The target is a nucleotidyltransferase domain-containing protein from Saprospirales, possibly just one domain of it, and the starting binder is a nanobody.

Target sequence: MEKSIHNDPLIKKLGEYFDNQPIVKVYLFGSFAKHKQREDSDIDLYVEFDPNVPIGLEYVKIYLDLKELTGREVDLVTEKSISKYIKSRVEKEKILIYERKAA

Starting nanobody: EVQLVESGGGLVQPGGSLRLSCAASGFTGSPDIMAWFRQAPGKEREFVAESWRGSEPSYGASVVGRFTMSRDDSKNTVYLQMNSLRAEDTAVYYCAAVELIGGRISGPYWGQGTLVTVSS

In silico complex, binder last:
Amino acid sequence: MEKSIHNDPLIKKLGEYFDNQPIVKVYLFGSFAKHKQREDSDIDLYVEFDPNVPIGLEYVKIYLDLKELTGREVDLVTEKSISKYIKSRVEKEKILIYERKAA
Amino acid sequence: EVQLVESGGGLVQPGGSLRLSCAASGFTGSPDIMAWFRQAPGKEREFVAESWRGSEPSYGASVVGRFTMSRDDSKNTVYLQMNSLRAEDTAVYYCAAVELIGGRISGPYWGQGTLVTVSS
Repeated sequence: MEKSIHNDPLIKKLGEYFDNQPIVKVYLFGSFAKHKQREDSDIDLYVEFDPNVPIGLEYVKIYLDLKELTGREVDLVTEKSISKYIKSRVEKEKILIYERKAA
Repeated sequence: EVQLVESGGGLVQPGGSLRLSCAASGFTGSPDIMAWFRQAPGKEREFVAESWRGSEPSYGASVVGRFTMSRDDSKNTVYLQMNSLRAEDTAVYYCAAVELIGGRISGPYWGQGTLVTVSS
């Protein structure tokens, strides 16, 4: 039986991390979203931050934390940083892996 | 070589205004994130304002409505207009910049700071 990406131990670990961050949604894209990842593949994440929280340099801290947690190179993009050239590809490939529940 | 140089600090009376500048050089283009932080004696560095390229600035709760950040990307310079200054605004003000390349991060780069003193 093929394992769902949502049941992957890595995805669960990331979700626990995101619970402690000003993050509303996270999507996976790239090789992981297409189930073509290798042991050394980068992990590609599209992140939606809480719009009421100034992120500032927290973006850098989150990036570094994710590299440590995954043991991989991380491509971390957000609406404000995503290039117009990959936006349609991301929209086509993205898989929701985290969403903060409303209080 | 990346450099950030703050200027415009000084002594001002409560209720007064100051305008800070931060000139950024050594980046291949405009930095993706420019920000202002401040540190008062005996306190931790506090977020003041940030501006992502192409987006409206965001502000810390203690300064919203009184401070206005702006960017001049043609000069790689950001400004902080500080109005209705209070004694609690006394601090060294720091400029910071971050460059994002394909999801990778360069920085944060910090300036040396400019002192703002609000006193009667």

Residues are numbered sequentially along each chain, without an antibody numbering scheme. All structures here are computed, and every change in binding reflects how a structure prediction model rates the interface, with nothing measured.

The nanobody sits against a target helix and the loop leading into it. From CDR3, V98, L100, I105 and P108 cover the helix residues L57, Y59, V60 and Y63. The framework residues F37 and W110 also meet the target's L57, while F47 rests on its P54. In CDR2, E50 lies against that proline and hydrogen-bonds to the target backbone at I55 and G56, and W52 reaches the target's Y59, T78 and K80.

Each step makes one substitution in the current lead, the best design so far, and is compared with it.

## Step 1: S58→G

What happens when S58→G removes a side chain from CDR2? The design ranks about the same. The serine only grazes the target's P54, and glycine keeps no consistent contact, so the serine seems to contribute little. The starting design remains the current lead.

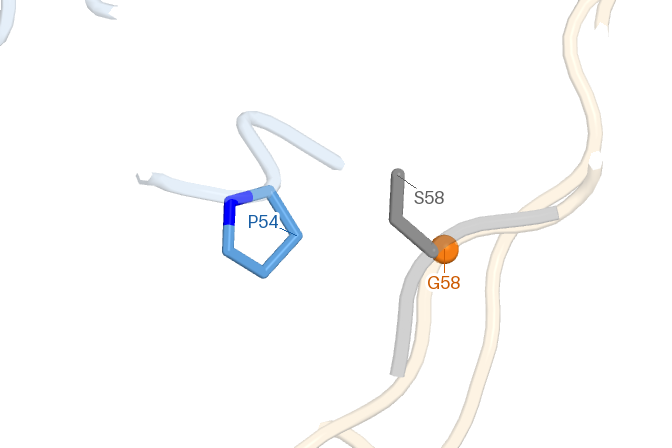
Close-up of S58→G beside the target's P54, with the old side chain in gray, the new one in orange and target residues in blue. Each close-up shows one of several predicted models, with close polar atoms joined by dashes; the text goes by what most predictions agree on, which may be fewer bonds.

## Step 2: Y59→F

Does Y59→F, in the nanobody's CDR2, make a difference? Predicted binding is essentially unchanged. Either ring only brushes the target's P54, which suggests that the tyrosine hydroxyl has no important role at the interface. The tyrosine stays.

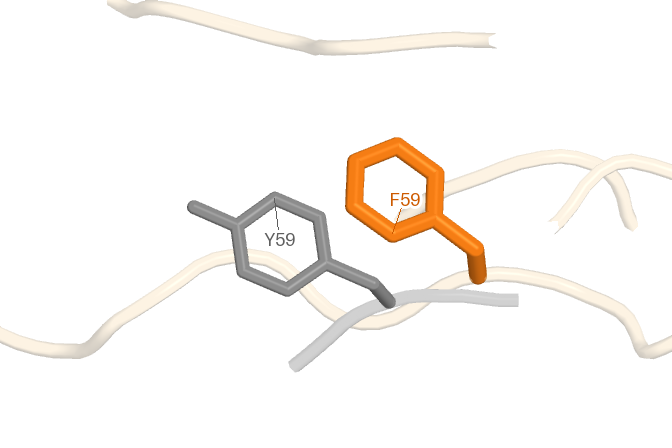
Close-up of the nanobody's Y59→F, with no target residue near enough to be drawn.

## Step 3: G103→S

How does G103→S in CDR3 fare? It ranks level with the current lead and is not kept. The glycine lies lightly against the target's Y63 and the strand from V74 to V77, whereas serine settles against D75. A small polar side chain apparently fits beside this strand without adding much.

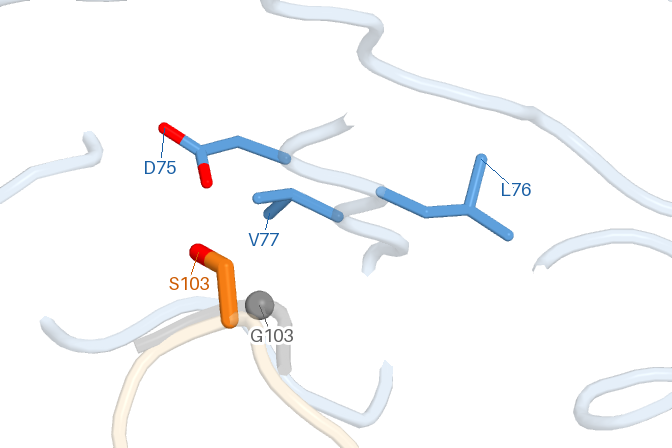
Close-up of G103→S with the target's D75, L76 and V77.

## Step 4: I105→W

What does I105→W do in CDR3? Predicted binding is weaker. The isoleucine nestles among the target's Y59, V60 and Y63, but with tryptophan the model cannot place the nanobody reliably. The large indole may be too bulky for this spot, though there are no dependable new contacts to confirm that. Isoleucine is retained.

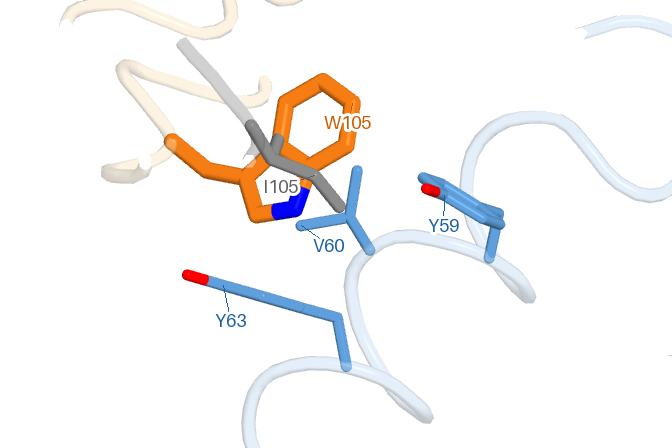
Close-up of I105→W with the target's Y59, V60 and Y63.

## Step 5: I105→F

And what of a smaller ring, with I105→F? This design ranks worse than the current lead and is dropped. The well-defined contacts with the target's Y59, V60 and Y63 again give way to an uncertain pose. Although the target's tyrosines might seem to invite an aromatic partner, both results suggest too little room for one.

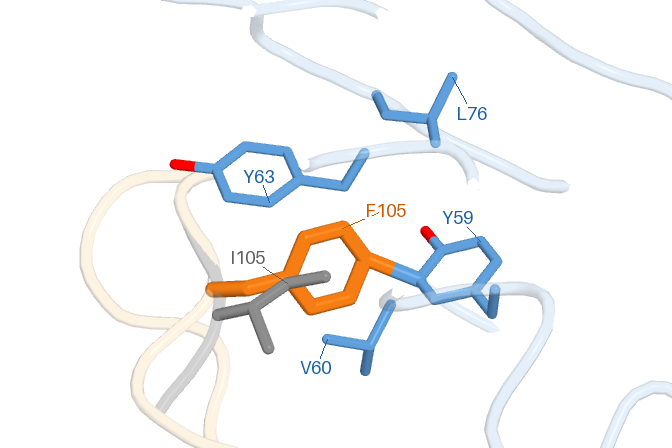
Close-up of I105→F with the target's Y59, V60, Y63 and L76.

## Step 6: S55→E

Does a negative charge in CDR2, from S55→E, shift the prediction? The ranking hardly moves. Glutamate lies against the target's K80, which serine only skims, but no salt bridge appears. Opposite charges often gain little when water can surround them, and that may apply here. The serine remains.

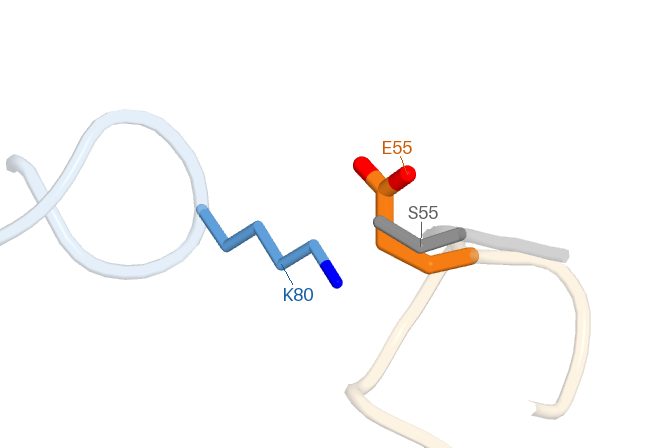
Close-up of S55→E with the target's K80.

## Step 7: S58→M

What comes of lengthening a CDR2 side chain with S58→M? The design ranks better and becomes the current lead. Where serine only grazes the target's P54, methionine lies along N52, V53 and P54. Elsewhere, the nanobody's I33 gains contact with the target's G56.

Methionine is long, flexible and nonpolar, so it can probably follow this loop and cover surface that neither serine nor glycine reaches.

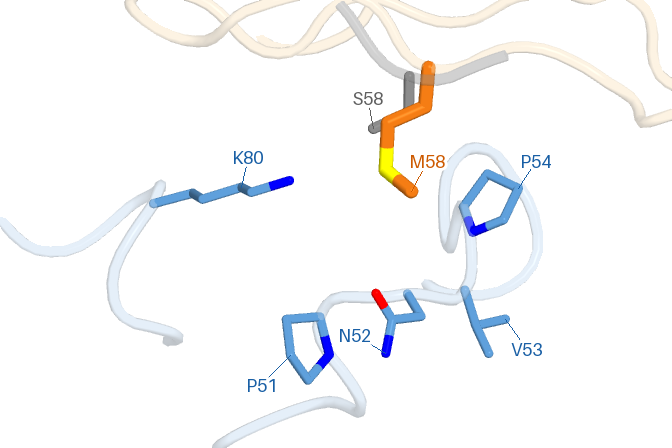
Close-up of S58→M with the target's P51, N52, V53, P54 and K80.

## Step 8: P108→V

How does CDR3 respond to P108→V? Predicted binding stays much as it is. Proline touches the target's L57 and V60, while valine keeps only V60, and the nanobody's R104 loses a hydrogen bond to the target backbone at V74. The contacts do not explain why these losses cost so little. Proline is kept.

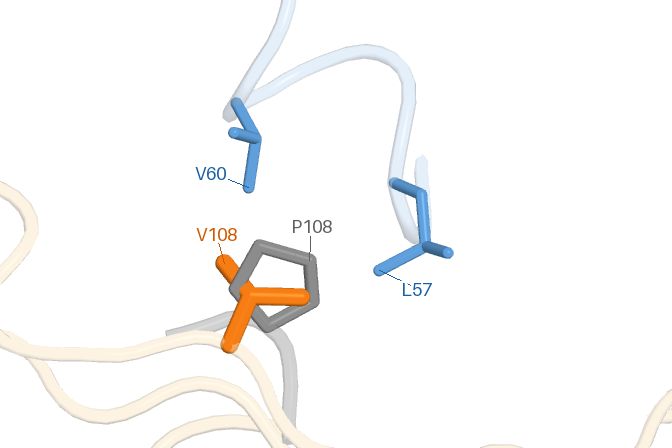
Close-up of P108→V with the target's L57 and V60.

## Step 9: I105→V

What follows when I105→V trims a carbon from this CDR3 residue? Predicted binding is far stronger, and the variant takes over as the current lead, carrying M58 with it. Valine meets the same target residues as isoleucine, Y59, V60 and Y63, so the contacts alone do not account for the gain.

Together with the aromatic substitutions, the result suggests a tight space. A compact nonpolar side chain may let CDR3 settle more comfortably against the helix.

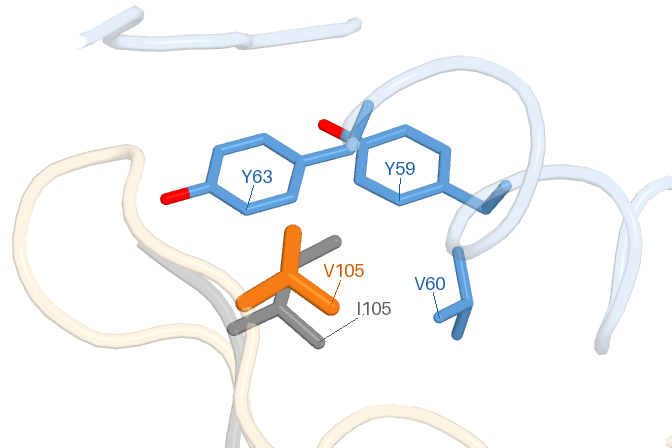
Close-up of I105→V with the target's Y59, V60 and Y63.

## Step 10: P108→V with V105 in place

Does P108→V behave differently in the new current lead? Once again, the design ranks about the same. Valine holds on to the target's V60 and gives up L57, and this time the nanobody's A96 also loses contact with L57. The proline ring appears dispensable in both backgrounds, but with nothing gained it stays.

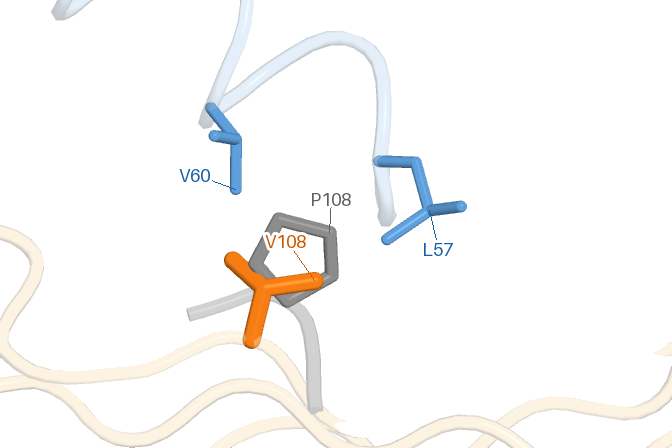
Close-up of P108→V in the V105 design, with the target's L57 and V60.

## Step 11: V98→L

Where does V98→L, near the base of CDR3, leave the design? It ranks worse, so valine is retained. Leucine reaches the target's L57 as well as the V60 that valine already touches, yet the wider contact does not help. Leucine branches farther from the backbone than valine, and that shape may sit awkwardly against the helix.

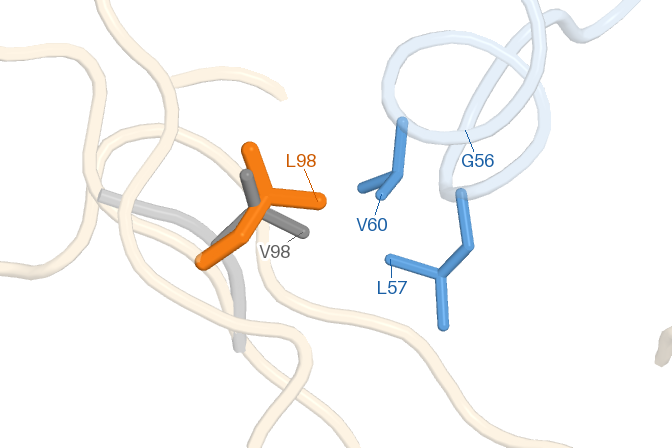
Close-up of V98→L with the target's G56, L57 and V60.

## Step 12: L100→V

What is the effect of shortening another CDR3 residue with L100→V? There is no clear change in predicted binding. Valine keeps leucine's contact with the target's Y59 and adds S81, while the nanobody's R104 comes away from the target's Y63. The gain and loss may offset each other, and leucine stays in the current lead.

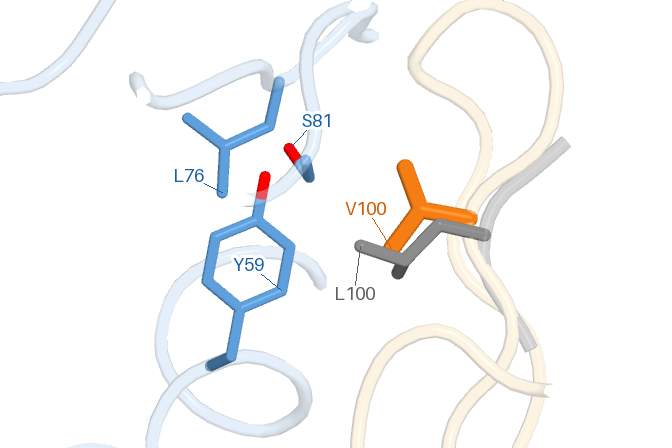
Close-up of L100→V with the target's Y59, L76 and S81.

## Step 13: V98→I

How does V98→I compare with the current lead? It ranks better and is carried forward alongside M58 and V105. Isoleucine extends valine's contact with the target's V60 to G56 and L57, although the nanobody's A96 no longer touches L57.

Leucine is the same size and ranks worse, so shape is the likely difference. Isoleucine keeps valine's branch next to the backbone while adding a carbon, and it reaches the target's G56, which leucine does not.

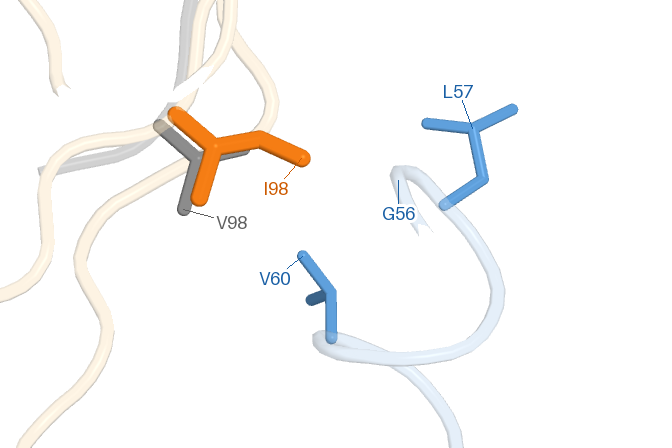
Close-up of V98→I with the target's G56, L57 and V60.

## Step 14: I33→H

What happens in CDR1 with I33→H? Predicted binding is much weaker, and the substitution is discarded. Histidine still touches the target's G56, as isoleucine does, but the nanobody's W52 loses the target's T78 and its I98 loses G56.

Glycine has no side chain, so its neighbors can approach the backbone closely. A flat, polar ring probably suits this close fit poorly and disturbs the residues around it.

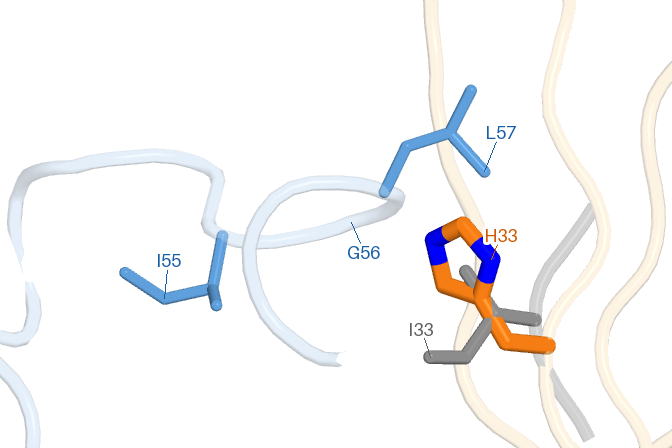
Close-up of I33→H with the target's I55, G56 and L57.

## Step 15: S55→T

Does S55→T in CDR2 alter the ranking? The variant and the current lead come out about even, so serine stays. Threonine makes fuller contact with the target's K80 than serine's glancing touch. As with glutamate, leaning on this flexible lysine seems to add little.

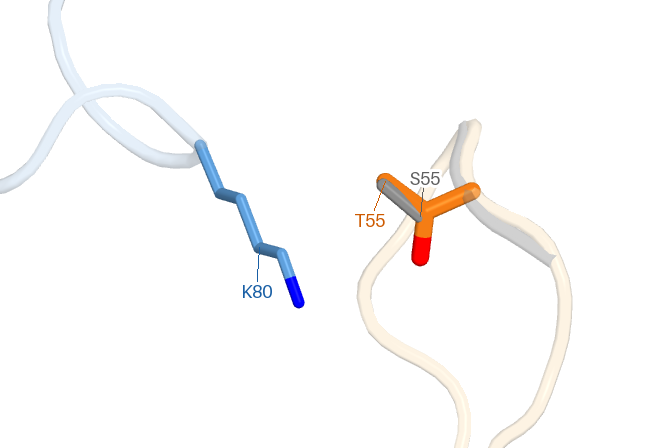
Close-up of S55→T with the target's K80.

## Step 16: G107→K

What does a long, charged side chain bring to CDR3 with G107→K? The design ranks worse and is set aside. Glycine just brushes the target's V60, whereas lysine finds no lasting partner, and the nanobody's I98 loses contact with the target's G56. Glycine may allow a backbone shape that helps seat CDR3, and lysine's charge has little to offer this nonpolar patch.

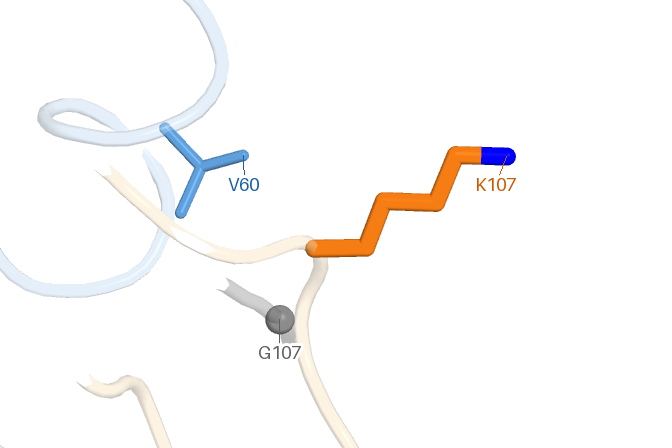
Close-up of G107→K with the target's V60.

## What this target wants from a binder

The best design combines S58→M, I105→V and V98→I. It ranks far better than the start, and its interface is predicted with confidence.

Final nanobody: EVQLVESGGGLVQPGGSLRLSCAASGFTGSPDIMAWFRQAPGKEREFVAESWRGSEPMYGASVVGRFTMSRDDSKNTVYLQMNSLRAEDTAVYYCAAIELIGGRVSGPYWGQGTLVTVSS

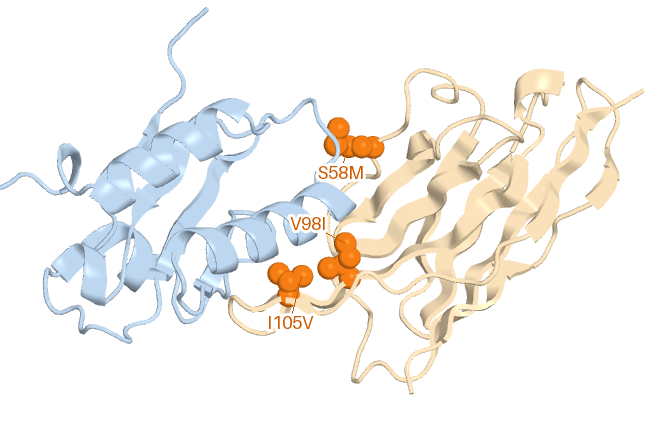
The whole final complex, with the target in pale blue, the nanobody in pale orange and the side chains that differ from the start as orange spheres.

The predictions favor carefully sized nonpolar side chains against the target helix. The clearest preference is for a compact valine at nanobody position 105, among the target's Y59, V60 and Y63. Position 98 does best with isoleucine against G56, L57 and V60, and position 33 prefers isoleucine to histidine beside G56. At position 58, the long, flexible methionine is favored along the target loop from N52 to P54.

Other contacts support this core in the model, although their side chains are never varied. The nanobody's F37 and W110 cover the target's L57, F47 covers P54, and W52 spans I55, Y59, T78 and K80. Its E50 hydrogen-bonds to the target backbone at I55 and G56. Its R104 forms salt bridges with the target's acidic D42, E73 and D75 and a hydrogen bond to the backbone of V74, while the neighboring G103 pairs backbone to backbone with the target's L76.

The substitutions tried at nanobody positions 55, 59, 100, 103 and 108 make little difference. The predictions disfavor aromatic rings at 105, leucine at 98, histidine at 33 and lysine in place of G107. Across this surface, they favor a side chain whose shape fits over one that simply touches more of the target.